# A minibinder for the protein component of ribonuclease P

The target is the ribonuclease P protein component from Mycoplasmatota, and the binder is a 76-residue helical miniprotein.

Target sequence: MFTKDNTLKKNWEFQKILAKKKQIVDKHLIIYFDESEDFKIGISMPKQFLNAVKRNHFKNQVRAILRKMNDITDSLKISCVLIARKTFFDLEFSIKEQEIRKIFERIKDGKTEKI

Starting binder sequence: QNQLEGIDKAELREDLDAFIAGFERDLARVEEGEEPNEDEEDYAWLQIGGEEPMSRATLIEWISILRENERLILAQ

Here is the predicted structure of the unmutated complex.
Amino acid sequence: MFTKDNTLKKNWEFQKILAKKKQIVDKHLIIYFDESEDFKIGISMPKQFLNAVKRNHFKNQVRAILRKMNDITDSLKISCVLIARKTFFDLEFSIKEQEIRKIFERIKDGKTEKI
Amino acid sequence: QNQLEGIDKAELREDLDAFIAGFERDLARVEEGEEPNEDEEDYAWLQIGGEEPMSRATLIEWISILRENERLILAQ
Repeated sequence: MFTKDNTLKKNWEFQKILAKKKQIVDKHLIIYFDESEDFKIGISMPKQFLNAVKRNHFKNQVRAILRKMNDITDSLKISCVLIARKTFFDLEFSIKEQEIRKIFERIKDGKTEKI
Repeated sequence: QNQLEGIDKAELREDLDAFIAGFERDLARVEEGEEPNEDEEDYAWLQIGGEEPMSRATLIEWISILRENERLILAQ
């Protein structure tokens, strides 16, 4: 079950992910990721496009989606940083769920882009 | 690689720039002598869920890594 233990907390955790240069980009999302023993995630809603209220609201939507996605969060062993693109913000909740599942399924299937 | 098929590179750059700009703002604040405040939601490190304020050295390294990643992504 998705909990606070599934969140990235320490600077070294984020830095390890970014240094691997493994990412997927699509229309709505950008994700940096690395192999890990447990599923861990940091969620970014860019400040330049959103005020604090909207950033928190959209982050909470993603957390709620992840709470429903136990098949991913219990089995997918990655640490990742998920970045919302502008086109993600106003998607209907069910579409946000579909897009988040799609990007994680690409990682699970091994369809990744490397630089 | 064709992973950017159907993606507008200018719009992607804008979204990547927006992510990176948060850390650049944090760096400017630190360089001007602002004391980090863990309760302030304006800091990019806090926005991604971090529990530690980022030092100047850490911010410089992160921004460098992120800018290199941006360049490589957009060169596809």

The structures are predicted and nothing is measured: every effect on binding is judged by computer from a modelled interface.

## The site

The target offers a helix bearing N11, F14, Q15 and L18, alongside strands that present Q23, V25, I30, Y32, S44 and I83. Positively charged side chains border this surface, including K9, K10, K21, K47, K59 and R85.

In the starting binder, helix 1 lays L12, L16 and F19 against the strands, while its D15 pairs with target R85. Binder helix 2 brings I48 to target F14, and the following loop runs past target K9. Binder helix 3 surrounds target L18 with W62, I65 and L66. Each round alters the current lead, the best design so far, beginning with this one.

## Round 1: L12W and N69F

With L12W and N69F, predicted affinity falls sharply, and the starting design remains the lead. In helix 1, tryptophan meets the same target residues as leucine: V25, I30 and R85. In helix 3, phenylalanine rests against target Q23 and V25 but cannot make the asparagine's hydrogen bonds to target K21 and the backbone of L18. Binder L16 also loses touch with target I30. Lost hydrogen bonds or excess bulk could be responsible, and the two substitutions cannot be separated.

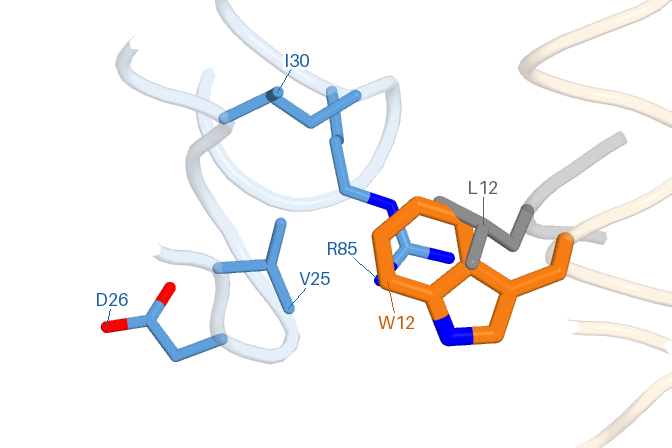
L12W near target V25, D26, I30 and R85, with the old side chain in gray, the new one in orange and target residues in blue. These views use one predicted model apiece and draw its polar contacts as dashes; the description keeps to bonds found in a majority of the models.

## Round 2: L16K and I73V

The pair L16K and I73V is predicted to be harmless, but brings no gain and is not kept. Position 16 in helix 1 trades a nonpolar contact with target I30 for hydrogen bonds to target Q23 and Y32, plausibly an even exchange. In helix 3, the smaller valine still reaches target Q23.

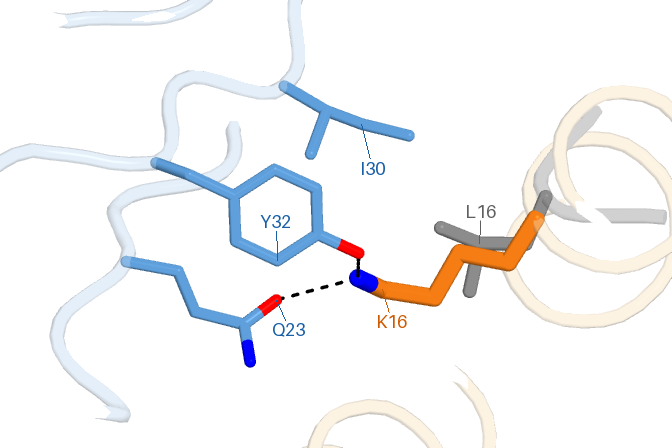
L16K with target Q23, I30 and Y32.

## Round 3: E11F and D15N

After E11F and D15N, predicted affinity is far lower, and both are discarded. In the lead, these helix 1 acids lie near target R85: E11 grazes it and D15 forms a salt bridge with it. The variant cannot be placed reliably on the target, so its contacts are unknown. Removing negative charge beside an arginine is a reasonable explanation, though the added aromatic ring may also matter.

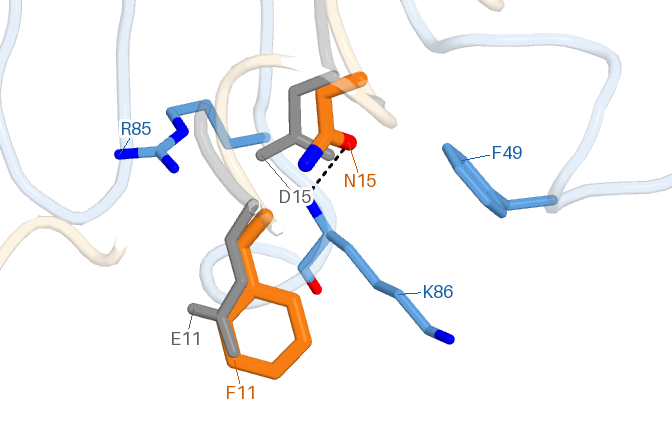
D15N and E11F with target F49, R85 and K86.

## Round 4: E51D and L72D

Substituting E51D and L72D leaves predicted affinity about level, so the lead stands. Loop residue 51 keeps its backbone-to-backbone hydrogen bond with target K9, and the aspartate adds a salt bridge to target K10. In helix 3, D72 pairs with target K21, which leucine only brushed. Such salt bridges may earn little because their charges are already well accommodated by water.

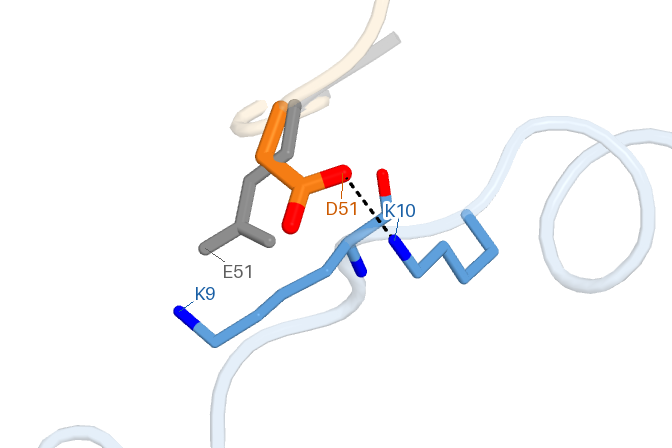
E51D beside target K9 and K10.

## Round 5: N2Y and D15P

Together, N2Y and D15P are predicted to be very harmful, and neither is retained. Near the binder's N terminus, tyrosine makes a new contact with target Q23. Proline touches target I30 but gives up the salt bridge to target R85, which binder E11 takes over. Proline also lacks the backbone NH that a helix uses for hydrogen bonding, so distortion of helix 1 could contribute as well as the lost charge.

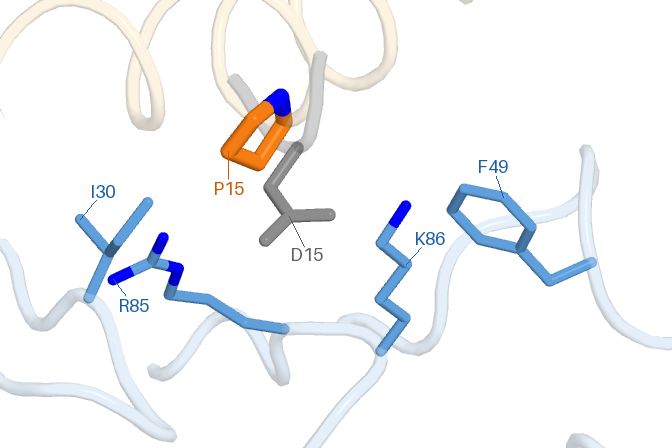
D15P with target I30, F49, R85 and K86.

## Round 6: D15E and R25W

With D15E and R25W, both in helix 1, predicted affinity holds steady and the lead is unchanged. Glutamate preserves the salt bridge to target R85 and also reaches target F49. Tryptophan removes a positive charge close to target K47 but makes little contact itself. Read with rounds 3 and 5, this suggests that an acid at binder position 15 matters more than its length, although each variant carries a second substitution.

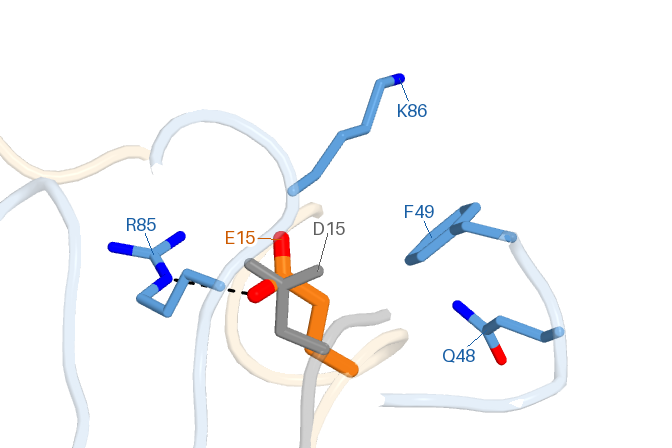
D15E with target Q48, F49, R85 and K86.

## Round 7: A21H and I65L

With A21H and I65L, predicted affinity rises, and this variant becomes the current lead. The direct contacts do not explain it: position 21 in helix 1 still skims target Q48, and position 65 in helix 3 still lies against target L18. Elsewhere, binder F19 gains contacts with target F14, Y32 and V81. Leucine generally suits a helix better than β-branched isoleucine and may let the nonpolar surfaces settle together, but neither substitution is tested alone.

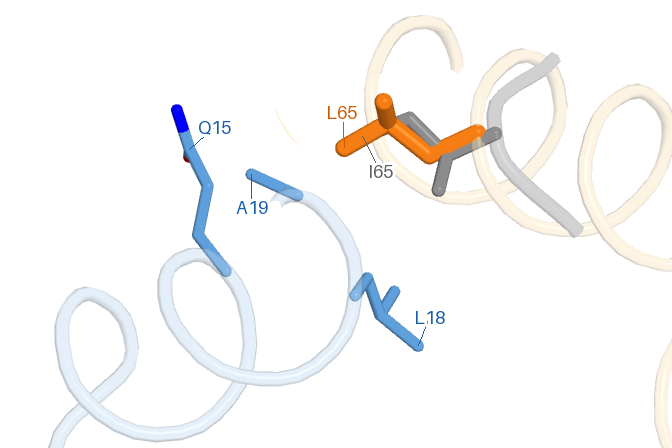
I65L with target Q15, L18 and A19.

## Round 8: E14A and G50L

The substitutions E14A and G50L are predicted to be helpful as a pair, and both carry forward. Alanine in helix 1 gives up a contact with target F49 and a salt bridge to target K86. In the loop after helix 2, glycine scarcely reached the target, whereas leucine nestles against target L8, K9 and F14. Burial of this largely nonpolar patch is the likelier source of the gain, though alanine's preference for helices could contribute.

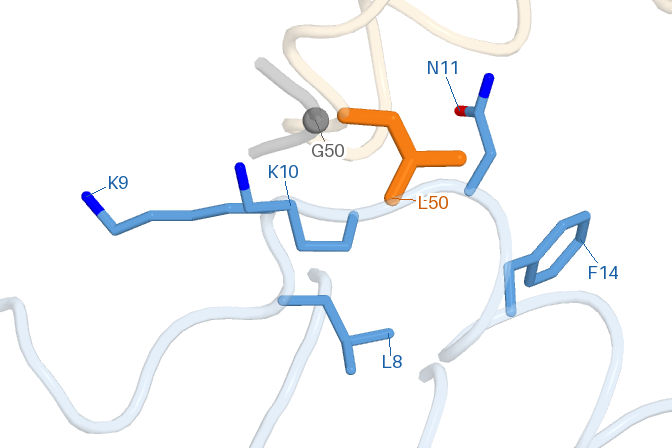
G50L with target L8, K9, K10, N11 and F14.

## Round 9: E11I, W62K and L66F

Combining E11I, W62K and L66F makes predicted affinity fall steeply, so the current lead stays. In that lead, binder W62 covers target N11, F14, Q15 and L18 and hydrogen-bonds to Q15. Binder L66 meets target L18 and Y32, and binder E11 lies at the fringe of target R85.

The variant yields no trustworthy model of the complex. A lysine charge against nonpolar surface, or crowding by phenylalanine, could disrupt the seating of helix 3. Replacement of binder E11, shared with round 3, cannot be excluded either.

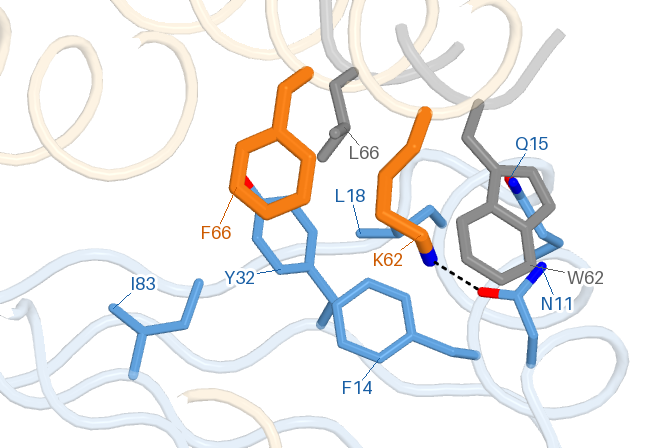
W62K and L66F with target N11, F14, Q15, L18, Y32 and I83.

## Round 10: H21A, E32A and M54P

With H21A, E32A and M54P, predicted affinity is higher, and all three enter the lead. Neither helix 1 position holds a stable target contact before or after, and loop position 54 only grazes target N11 in both designs. Nearby, binder L50 and E51 gain interactions with target K10, and binder E52 gains a backbone hydrogen bond to target N11, while binder E41 loses salt bridges to target R55 and K59.

The effect is presumably indirect: proline may stiffen the loop, and alanine may steady the helix. The return to A21 also suggests that histidine was not essential in round 7.

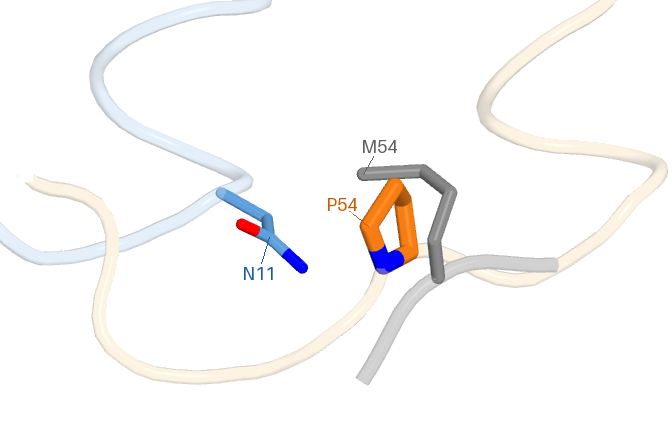
M54P beside target N11.

## Round 11: W62I and L72D

Introducing W62I and L72D in helix 3 has little effect on predicted affinity, and neither is adopted. Isoleucine retains contact with target F14 and Q15 but loses target N11 and L18, as well as the hydrogen bond. Binder P54 and T58 now meet target N11, perhaps compensating. D72 largely withdraws from target K21, consistent with the tolerance at this position in round 4.

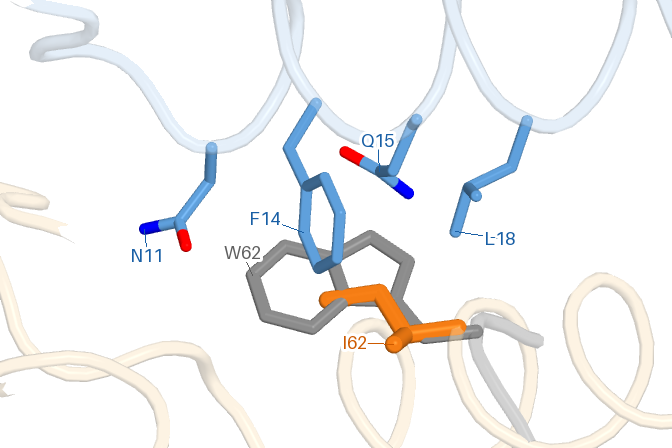
W62I with target N11, F14, Q15 and L18.

## Round 12: L4P and E68G

L4P with E68G is predicted to be harmless, and the lead remains as it is. Proline in the N-terminal loop lets go of target V25, and glycine in helix 3 lets go of target K21. Both contacts appear dispensable, possibly because other binder side chains also cover these residues.

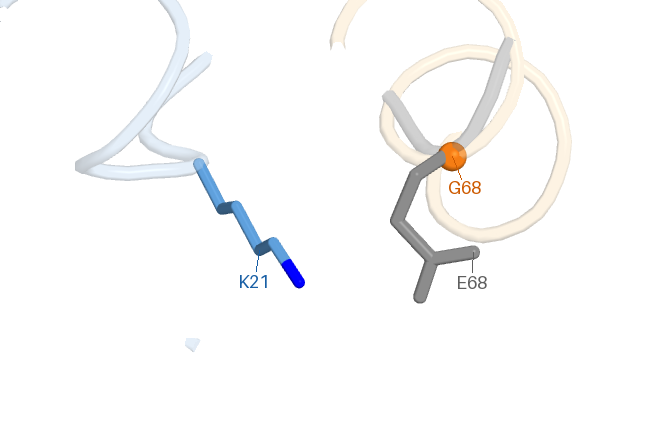
E68G beside target K21.

## Round 13: E41D and W62L

For E41D and W62L, predicted affinity is about the same as the lead's, and the pair is set aside. The shorter loop acid loosens its contact with target A52. Leucine at position 62 behaves much like isoleucine, holding target F14 and Q15 while binder P54 and T58 touch target N11. An aromatic ring does not seem necessary here.

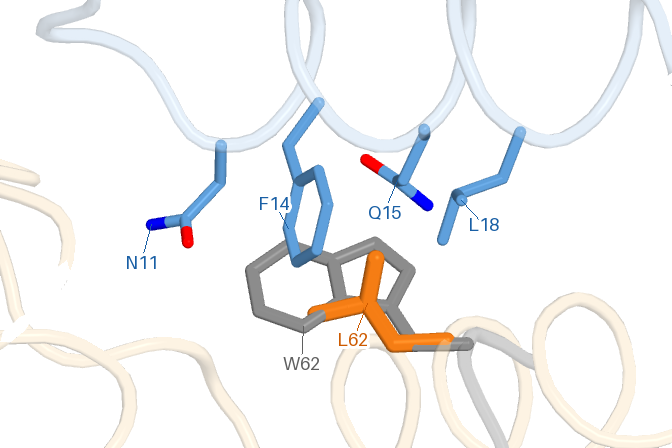
W62L with target N11, F14, Q15 and L18.

## Round 14: E51S and W62Q

Under E51S and W62Q, predicted affinity hardly moves, and the lead is retained. Serine loses the salt bridge to target K10 but preserves the main-chain hydrogen bond with target K9 and adds another to that residue's backbone. Glutamine lies against target F14 and Q15 and hydrogen-bonds to target N11. Position 62 thus accepts a neutral polar residue, so loss of tryptophan alone is unlikely to explain round 9.

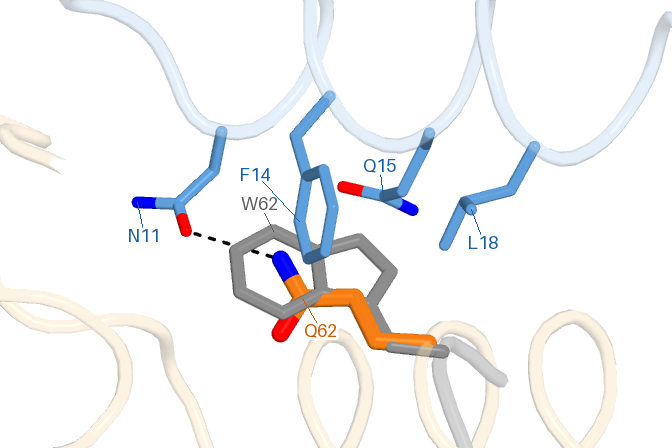
W62Q with target N11, F14, Q15 and L18.

## Round 15: W62F and L72E

The helix 3 substitutions W62F and L72E are predicted to be neutral and are not carried forward. Phenylalanine covers target N11, F14 and Q15, but lacks tryptophan's hydrogen bond and its reach to target L18. Glutamate lies along target K21 as leucine did, with no evident reward for the complementary charge.

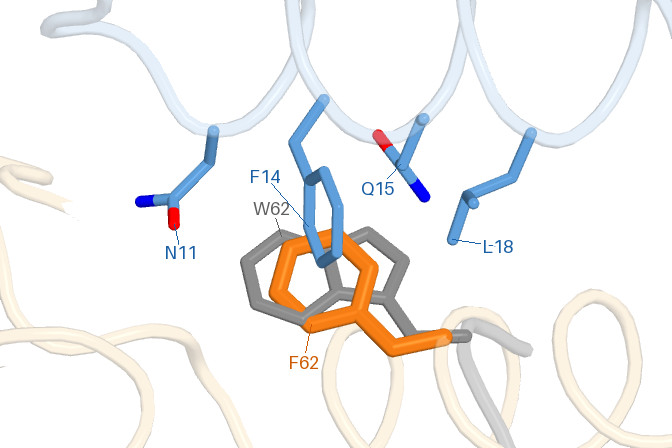
W62F with target N11, F14, Q15 and L18.

## Round 16: D42G and Q47F

With D42G and Q47F, predicted affinity is essentially unchanged, and so is the lead. Glycine removes a loop salt bridge to target K47. In helix 2, phenylalanine spreads over target S44, M45, R55 and K59, keeping the backbone hydrogen bond to K59 but losing the one made by glutamine's side chain. The gains and losses may cancel, or each may be small.

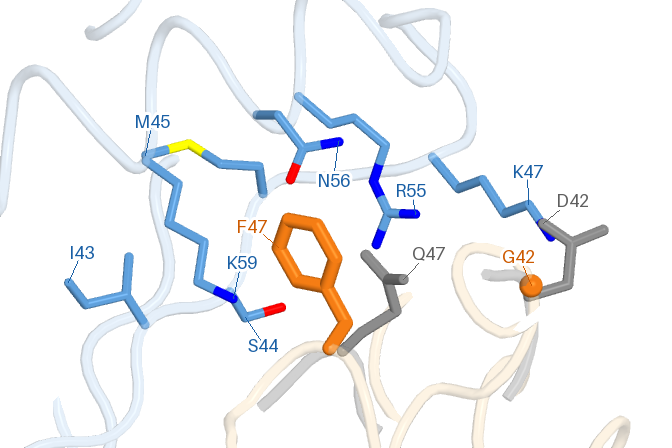
Q47F and D42G with target I43, S44, M45, K47, R55, N56 and K59.

## The resulting design: E14A, E32A, G50L, M54P and I65L

The best design overall is the lead from round 10, whose predicted affinity is far higher than that of the start and whose interface is modelled with confidence.

Final binder sequence: QNQLEGIDKAELRADLDAFIAGFERDLARVEAGEEPNEDEEDYAWLQIGLEEPPSRATLIEWISLLRENERLILAQ

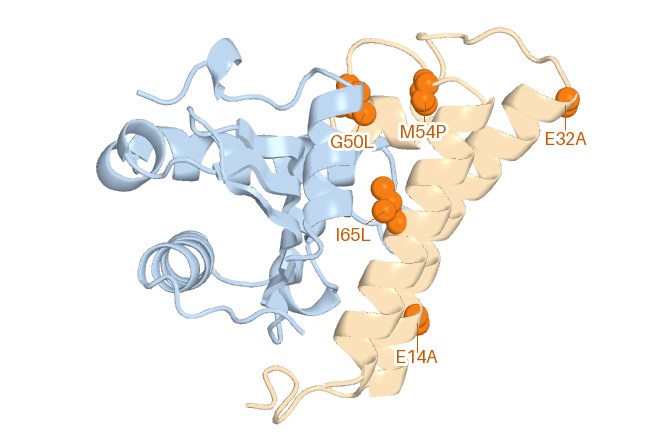
The whole final complex, with the target in pale blue, the binder in pale orange and side chains that differ from the start as orange spheres.

## What this target wants from a binder

The predictions favor nonpolar coverage of target F14, L18 and the neighbouring strands. In the best design, binder L50 covers the patch from target L8 to F14, binder L65 and L66 meet target L18, and binder L12 and F19 rest on the strands. Leucines at 50 and 65, proline at 54 and alanines in helix 1 all accompany predicted gains, though always in combination.

Among polar contacts, the predictions favor aspartate or glutamate at binder position 15, facing target R85, and probably the hydrogen-bonding asparagine at 69. Binder position 51 holds target K9 through its backbone with every side chain tried. Binder position 62 accepts varied uncharged residues that cover target F14 and Q15, while positions 4, 68 and 72 are permissive. Extra acids aimed at the bordering lysines bring no predicted benefit.

The combinations to avoid are those that remove the acid at binder position 15, place large aromatics at 12 and 69, or put lysine at 62 alongside phenylalanine at 66 and isoleucine at 11.